Scientist: The target is probable flavodoxin 1 from Bacillus subtilis: MAKALITYASMSGNTEDIAFIIKDTLQEYELDIDCVEINDMDASCLTSYDYVLIGTYTWGDGDLPYEAEDFFEEVKQIQLNGLKTACFGSGDYSYPKFCEAVNLFNVMLQEAGAAVYQETLKIELAPETDEDVESCRAFARGFLAWADYMNKEKIHVS

The starting minibinder is: NEADLSPEERRAAKAERNFKRALKLLPKGERLLARQLREGTATPEKVQQVRDAIIILRYWLADPNGPQPPDGPDPEILQ

Predicted structure:
Amino acid sequence: MAKALITYASMSGNTEDIAFIIKDTLQEYELDIDCVEINDMDASCLTSYDYVLIGTYTWGDGDLPYEAEDFFEEVKQIQLNGLKTACFGSGDYSYPKFCEAVNLFNVMLQEAGAAVYQETLKIELAPETDEDVESCRAFARGFLAWADYMNKEKIHVS
Amino acid sequence: NEADLSPEERRAAKAERNFKRALKLLPKGERLLARQLREGTATPEKVQQVRDAIIILRYWLADPNGPQPPDGPDPEILQ
């Protein structure tokens, strides 16, 4: 059974709400799912998963959450070797750089050698409307479909 | 699973999770700030970010019945 990790940083619980919708959506598939706060996550464990989704809020003017900084730097030192990943988060348009921390994780994962899903999920505040909830579900399903396609491409005859 | 809760119950459950998380985040922020100041390798901007987060967490933990903590300082302070 494939193993998926959803790991996230959340202070107000908005990014956590997104993570829970993603988790509930992925539970419709045959996956072993861990959903763990970044504060409790050991970066060295990422390579034990088949799929990794990282959620983050953005602090102030486009910064990483401070509790995610050591994790971010430690992941940079790991060779991710095509690990299938995606990034999501909550933001607030009251701040100048909406969901910038999501972009920072996305770029870092690419530089660490992950296979990074082209779509990011960025929700203003909590996922409250039906449209917000469906965006979270579509992101989760789209990621898994993309990751399965990537696996088939690696198996193809040369 | 919180999906089965009423809207009021979901808000209360979220507030409880946020409060418990803030209790973990505050001492972590304090240790990080101490490390930054001791080692002197963090930029002034990174140090200030952690100080602002600690101040906000302290303020809100002192009023556990108050509003949930934001994902940042007051936007008007940043302007």
């Amino acid at each position: 059974m494939a193993k998926a990790l959803i790991t996230y940083a959340s202070m107000s619980g908005n990014t956590e709400d997104i993570a829970f919708i993603i988790k509930d959506t992925l539970q419709e598939y045959e996956l072993d799912i861990d959903c763990v706060e970044i504060n409790d996550m050991d970066a060295s464990c990422l390579t034990s998963y088949d799929y990794v989704l990282i959620g983050t809020y953005t602090w102030g003017d486009g910064d990483l959450p401070y509790e995610a900084e050591d994790f971010f730097e430690e992941v940079k030192q790991i060779q991710l070797n095509g690990l299938k990943t995606a990034c999501f988060g909550s933001g607030d348009y009251s701040y100048p750089k909406f969901c910038e921390a999501v972009n920072l994780f996305n770029v870092m994962l690419q530089e660490a050698g992950a296979a990074v899903y082209q779509e990011t999920l960025k929700i203003e505040l909590a996922p409250e409307t039906d449209e917000d909830v469906e965006s979270c579900r579509a992101f989760a399903r789209g990621f898994l479909a993309w990751a399965d396609y990537m696996n088939k491409e690696k198996i193809h005859v040369s | 699973n919180e999906a089965d809760l009423s809207p009021e119950e979901r808000r209360a459950a979220k507030a409880e999770r946020n409060f418990k998380r803030a209790l973990k985040l505050l001492p972590k922020g304090e240790r990080l700030l101490a490390r930054q100041l001791r080692e002197g390798t963090a930029t002034p901007e990174k140090v200030q970010q952690v100080r602002d987060a600690i101040i906000i967490l302290r303020y809100w933990l002192a009023d556990p019945n108050g509003p949930q903590p934001p994902d940042g300082p007051d936007p008007e302070i940043l302007q």

All structures and binding changes here are computed predictions, not measurements.

Step 1 is Pro73Phe, in the binder loop after helix 2. What happens?

Colleague: Pro73 rests against target Trp59, and its backbone hydrogen-bonds to target Tyr95. The substitution is predicted to destabilize the complex, so the start remains the running best. Phenylalanine finds no lasting contact, and the binder shifts. Proline's rigidity may be what holds this loop against the target.

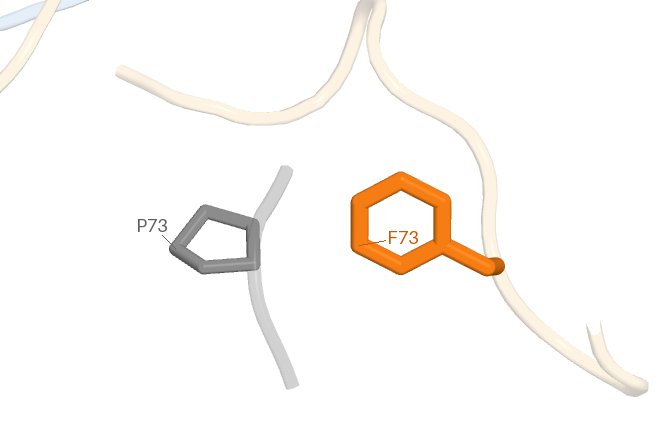
Pro73Phe, with the old binder overlaid on the new pose, the old side chain gray and the new one orange; target residues, otherwise blue, are too distant to appear. Here and below, any dashes link polar atoms that lie close in one sampled model; some don't hold up in repeat predictions, and the text doesn't count them.

Scientist: Step 2 puts Asp71Tyr and Gly72Trp in the same loop. How do they fare?

Colleague: Asp71 hydrogen-bonds to target Ser12 and touches target Tyr57, while the Gly72 backbone bonds to target Tyr95. The pair ranks lower and is dropped. Neither new ring engages the target, and the binder moves. The loop probably accommodates bulk poorly, though either substitution could be responsible.

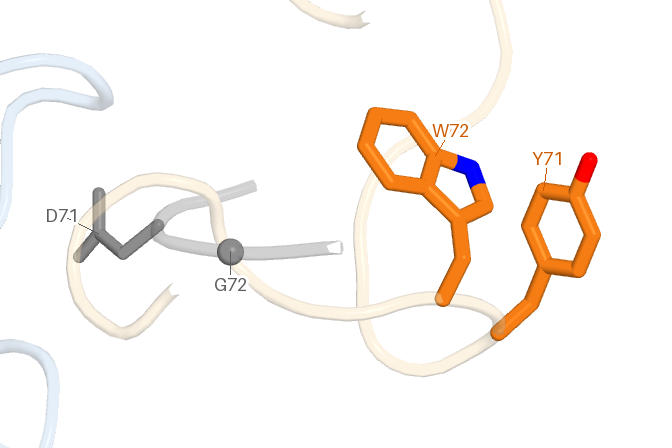
Asp71Tyr and Gly72Trp, with the old binder overlaid on the new pose and no target residue near enough to draw.

Scientist: What about step 3, Lys28Leu in helix 1?

Colleague: Lys28 hydrogen-bonds to target Asn39 and lies against target Glu67. Leucine is predicted to stabilize the complex, making this the running best. It touches target Tyr66 as well as Glu67, and binder Asp71 gains a backbone hydrogen bond to target Gly60. Covering an aromatic ring with a nonpolar side chain may be worth more than the lysine's hydrogen bond.

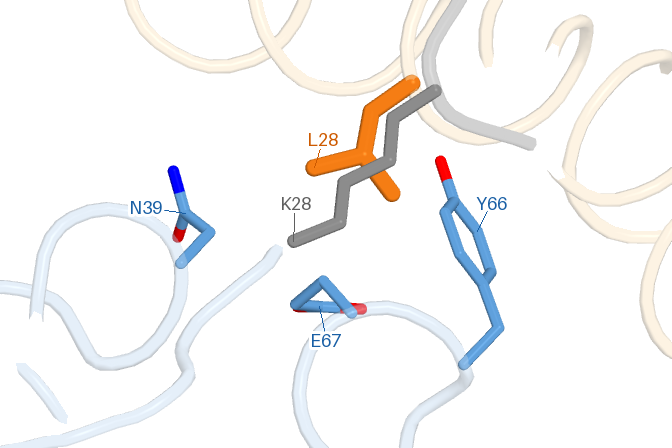
Lys28Leu beside target Asn39, Tyr66 and Glu67.

Scientist: Step 4 combines Asn1Ser and Ala3Arg at the N-terminus with Asp52Glu and Leu57Tyr in helix 2.

Colleague: Asn1 and Ala3 have no regular partners, Asp52 grazes target Trp59, and Leu57 sits against target Met11. The ranking is essentially unchanged, so none is kept. Ser1 bonds to target Asp24, Arg3 meets target Ile21, and the new tyrosine adds target Tyr66, while Glu52 stays marginal. The binder also shifts and its Arg35 loses a salt bridge to target Asp70, perhaps cancelling the gains.

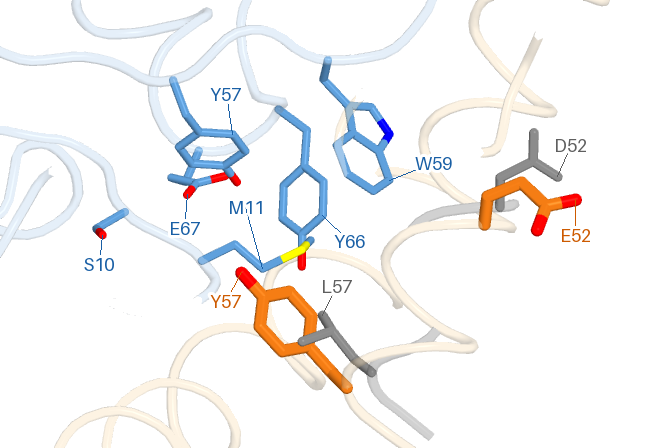
Leu57Tyr and Asp52Glu near target Met11, Trp59 and Tyr66.

Scientist: Step 5 repeats Asp52Glu and Leu57Tyr, now with the loop substitutions Thr43Ser and Asp74Asn.

Colleague: Asp52 and Leu57 again start by target Trp59 and Met11, while Thr43 and Asp74 hold nothing on the target. The calculation disfavors this set, and it is discarded. The tyrosine reaches target Met11 and Tyr66, but the other three gain nothing. Binder Gln49 loses its hold on target Trp59 and Leu64, and binder Glu45 approaches target Asp61 and Asp63, where repulsion may contribute.

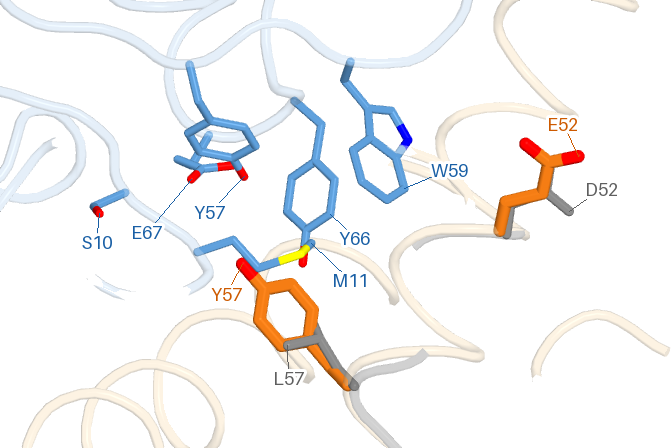
Leu57Tyr and Asp52Glu with target Met11, Trp59, Tyr66 and Glu67.

Scientist: Step 6 makes Lys46Tyr, Ala53Met and Leu57Val in helix 2, plus Pro73Val in the loop.

Colleague: Lys46 forms a salt bridge with target Glu69, Ala53 touches target Trp59 and Tyr66, Leu57 meets target Met11, and Pro73 contacts target Trp59 and Tyr95. This variant is expected to be a far weaker binder and is set aside. In a shifted pose, Met53 adds target Met11, but Val57 loses it, and Tyr46 and Val73 make only glancing contacts. Several supports seem to go at once, so no single substitution takes the blame.

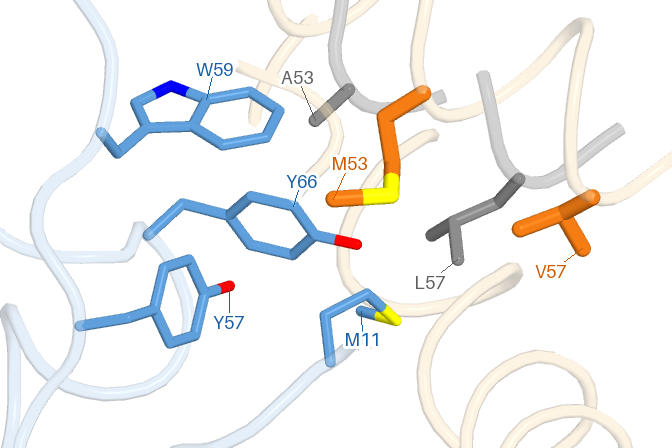
Ala53Met and Leu57Val among target Met11, Tyr57, Trp59 and Tyr66.

Scientist: Step 7 is Leu57Tyr alone. What does it do?

Colleague: Leu57 contacts only target Met11. The predicted effect is neutral, so leucine stays. Tyrosine keeps that contact and adds target Tyr66, but the binder loop loses contacts with target Gly60 and Tyr95. This looks like an even trade.

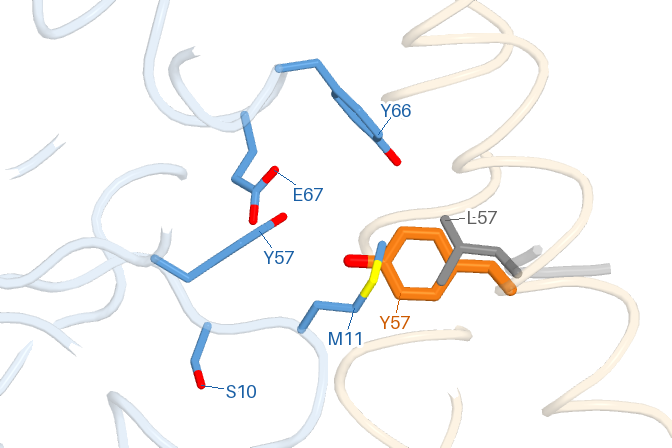
Leu57Tyr alongside target Met11, Tyr66 and Glu67.

Scientist: Step 8 groups Asn1Ser, Asp52Glu and Leu57Tyr with Trp60Leu in helix 2.

Colleague: Asn1 and Trp60 lack consistent contacts, Asp52 skims target Trp59, and Leu57 touches target Met11. The calculation favors this combination, and all four enter the running best. Glu52 now lies against target Trp59 and hydrogen-bonds to it, while binder Tyr57 touches target Met11 and Tyr66 and bonds to target Glu67. Leu60 brushes target Met11 and Ser12, and Ser1 remains free. Removing the bulky tryptophan may let helix 2 settle, but that substitution is not tested alone.

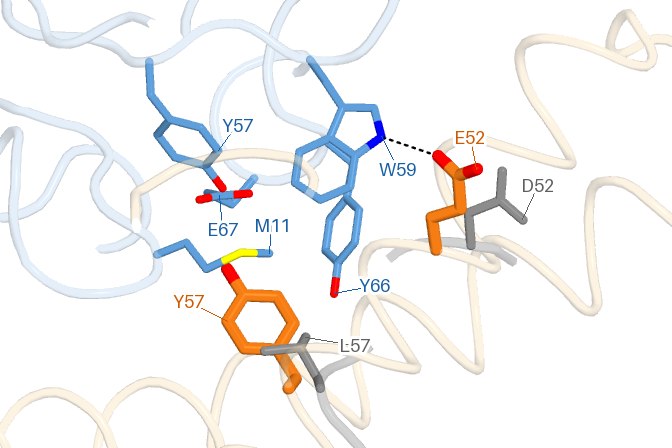
Leu57Tyr and Asp52Glu shown with target Met11, Trp59, Tyr66 and Glu67.

Scientist: How does step 9, Lys24Arg in helix 1, compare?

Colleague: Lys24 makes a salt bridge with target Asp40. Arginine ranks about the same and is not adopted. It bridges to both target Glu37 and Asp40, but an extra surface charge pair may add little when water competes for the same groups.

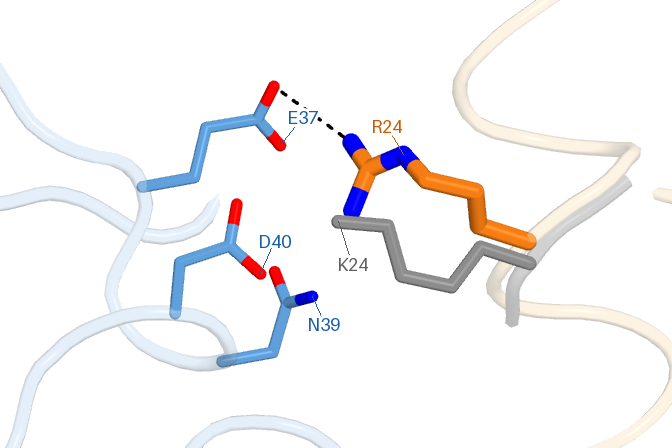
Lys24Arg near target Glu37, Asn39 and Asp40.

Scientist: Step 10 returns to the binder loop with Asp71Gln and Pro73Tyr.

Colleague: Asp71 now hydrogen-bonds to target Ser10 and Thr15 and to the backbone from Met11 through Thr15. Pro73 lies against target Trp59 and Tyr95. The predicted effect is negative, so both original residues stay. Gln71 moves to target Thr58, Trp59 and Tyr95, while Tyr73 only grazes Tyr95. A small carboxylate suits a loop rich in hydrogen-bond donors, so losing that fit is a plausible cost, as is losing the proline.

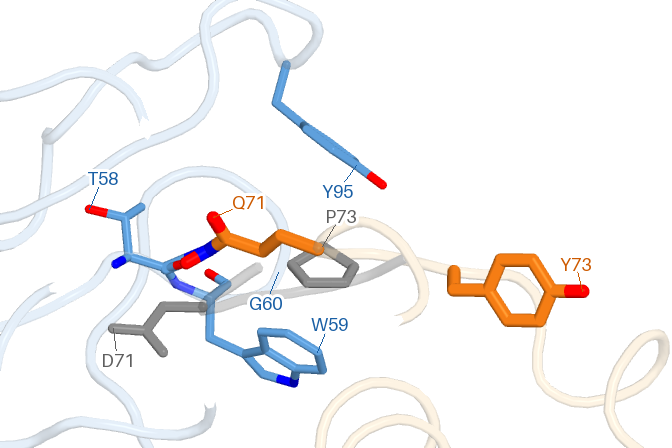
Asp71Gln and Pro73Tyr with target Thr58, Trp59, Gly60 and Tyr95, the old binder overlaid on the new pose.

Scientist: Step 11 pairs Lys24Arg with Gly29Ala, both in helix 1.

Colleague: Lys24 pairs with target Asp40, and Gly29 scarcely reaches target Tyr66. The variant ranks slightly higher and becomes the running best. Arg24 bridges to target Glu37, while Ala29 remains just at the edge of Tyr66. Since arginine alone is neutral, alanine seems to tip the balance, by itself or together with it. Its contacts do not explain the gain, though alanine generally steadies a helix better than glycine.

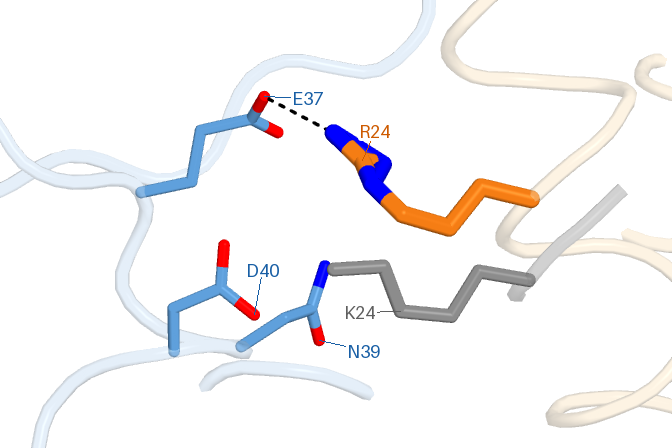
Lys24Arg with target Glu37, Asn39 and Asp40.

Scientist: Step 12 makes Ile56Leu in helix 2 and Asp71Leu in the loop. What follows?

Colleague: Ile56 touches target Met11, and Asp71 holds its network with target Ser10 through Thr15. The pair is predicted to destabilize the complex and is not kept. Leu56 preserves the Met11 contact, whereas Leu71 has no stable partner. Position 71 is the likelier cause, because a leucine side chain cannot form hydrogen bonds.

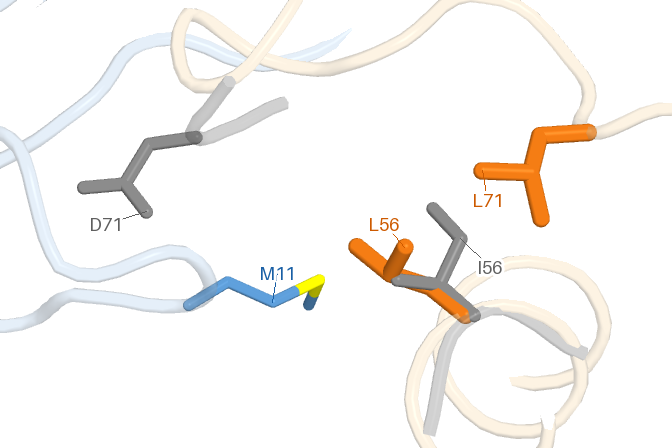
Asp71Leu and Ile56Leu with target Met11, the old binder overlaid on the new pose.

Scientist: Step 13 changes both helices, with Lys14Arg in the first and Gln49Met in the second.

Colleague: Lys14 touches target Gly13, bonds to Asn14 and forms a salt bridge with Asp17. Gln49 lies against target Trp59, Pro65 and Tyr66 and bonds to the backbone of Leu64 and Tyr66. The calculation has no real preference, so the running best stands. Arg14 bonds to target Ser12 and Asn14, and Met49 keeps the packing without the hydrogen bonds. Filling that space may matter more than bonding there.

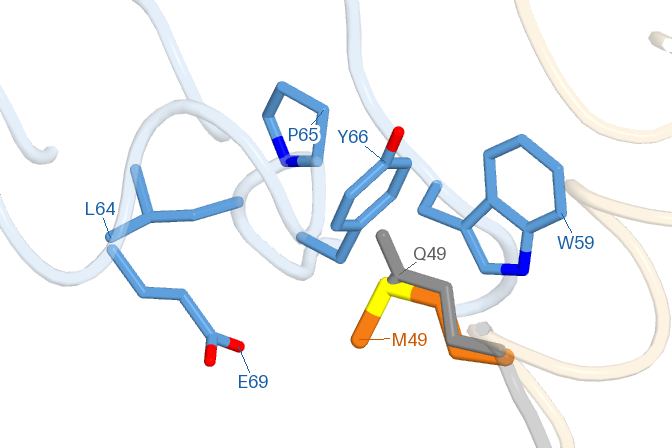
Gln49Met among target Trp59, Leu64, Pro65 and Tyr66.

Scientist: And step 14, Gln49Tyr with the loop substitution Pro69His?

Colleague: Gln49 has those same contacts, and Pro69 rests on target Ser12. This variant ranks slightly lower and is left behind. Tyr49 keeps target Trp59 but exchanges Pro65 and Tyr66 for Gly60 and Asp63, and the His69 backbone bonds to target Asn14. The small cost could come from leaving the Tyr66 patch or from loosening the binder loop.

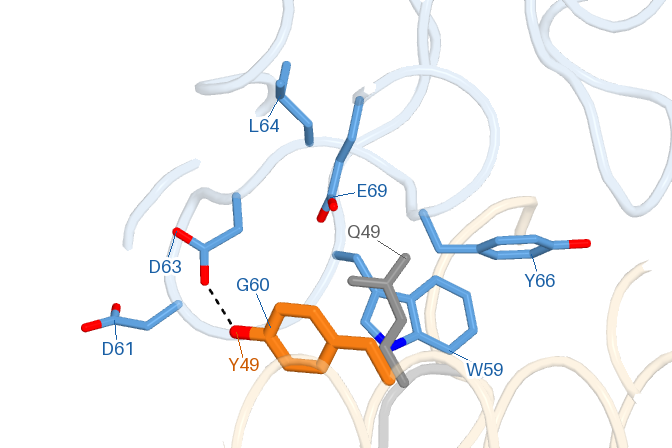
Gln49Tyr near target Trp59, Gly60, Asp63 and Tyr66.

Scientist: Step 15 brings Glu2Val and Ala3Lys at the N-terminus, Lys14Tyr in helix 1 and Ala53Tyr in helix 2.

Colleague: Glu2 touches target Phe20 near the like-charged Asp17, and Ala3 skims target Asp24. Lys14 engages target Gly13, Asn14 and Asp17, while Ala53 meets target Tyr66. The calculation strongly disfavors the set, so nothing carries forward. Val2 and Lys3 make no lasting contact, and Tyr14 reaches target Ser12 and Gly13 but lacks the salt bridge. Tyr53 presses against target Met11, Tyr57, Trp59, Pro65 and Tyr66. That may mean crowding rather than a good fit, although the other substitutions could share the cost.

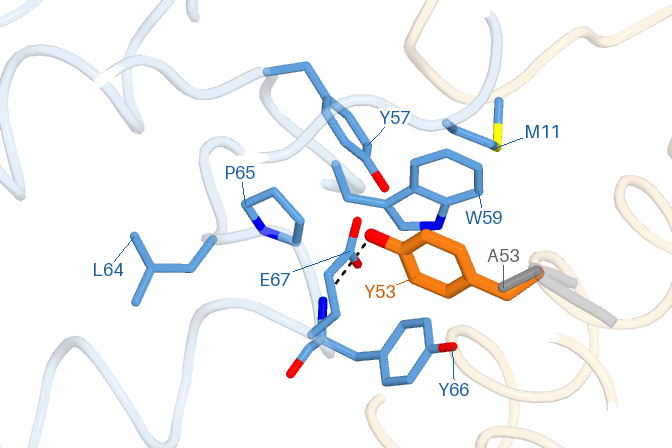
Ala53Tyr amid target Met11, Tyr57, Trp59, Pro65 and Tyr66.

Scientist: Step 16 is the reversal Tyr57Leu in helix 2. How does it rank?

Colleague: Binder Tyr57 touches target Met11 and Tyr66, hydrogen-bonding to the latter. Leucine ranks about level, and tyrosine is retained. Leu57 contacts only Met11. As in step 7, reaching that methionine seems sufficient, with little added by the ring.

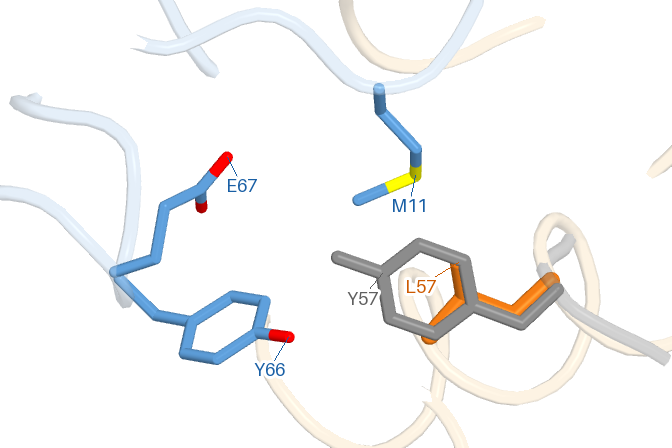
Tyr57Leu beside target Met11, Tyr66 and Glu67.

Scientist: Step 17 introduces Arg24Tyr in helix 1 and Lys46Tyr in helix 2.

Colleague: Arg24 forms a salt bridge with target Glu37, and Lys46 lies against target Glu69. Predicted binding is about unchanged, so neither substitution is taken up. Tyr24 only brushes target Asn39 and Asp40, while Tyr46 contacts target Tyr66 and Glu69. Either these charges matter little or the added packing compensates.

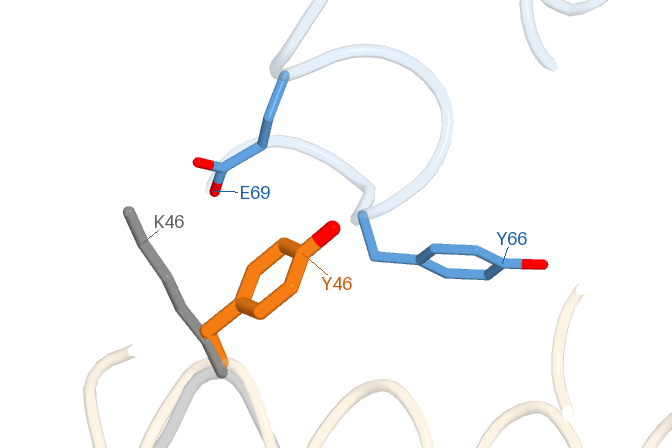
Lys46Tyr next to target Tyr66 and Glu69.

Scientist: Which design comes out best overall?

Colleague: The one from step 11, carrying Asn1Ser, Lys24Arg, Lys28Leu, Gly29Ala, Asp52Glu, Leu57Tyr and Trp60Leu. It ranks far higher than the start, and its interface is predicted with confidence. Its sequence is: SEADLSPEERRAAKAERNFKRALRLLPLAERLLARQLREGTATPEKVQQVREAIIIYRYLLADPNGPQPPDGPDPEILQ

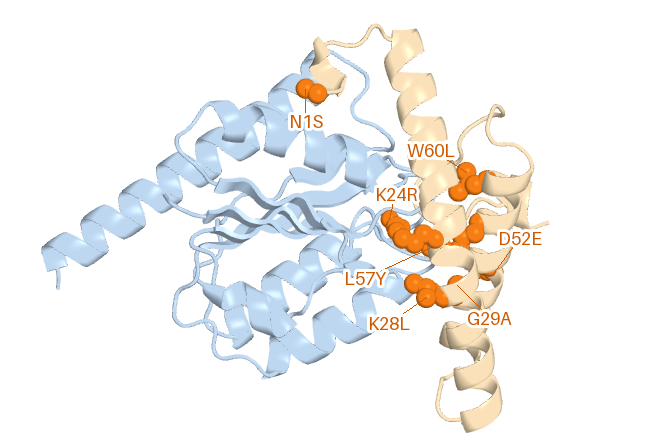
The whole final complex, with the target pale blue, the binder pale orange and side chains that differ from the start as orange spheres.

Scientist: What does this target want from a binder?

Colleague: The predictions favor a loop that places Asp71 against target Ser10 through Thr15, and Pro73 against target Trp59 and Tyr95. Every variant replacing either ranks lower, though only the proline is changed alone.

On helix 1, the favored design offers positive and polar side chains. Binder Lys14, Arg17 and Arg21 meet the acidic patch of target Glu16, Asp17 and Glu37, and binder Asn18 bonds to the target backbone. Positions 17, 18 and 21 are never varied, so their importance is inferred from contacts. Leucine is favored over lysine at 28, although its direct contacts do not persist in the final model, and alanine at 29 is slightly favored alongside Arg24.

Helix 2 covers target Met11, Trp59 and Tyr66. There the predictions accept glutamine or methionine at 49 and leucine or tyrosine at 57, and favor Glu52 and Leu60 as part of a group. They also point to keeping position 53 small, since both variants enlarging it rank far lower, albeit with other substitutions present. Overall, they favor preserving the close fit of the loop and helix 2, and avoiding bulkier side chains at binder positions 53 and 71 through 73, even where these make new contacts.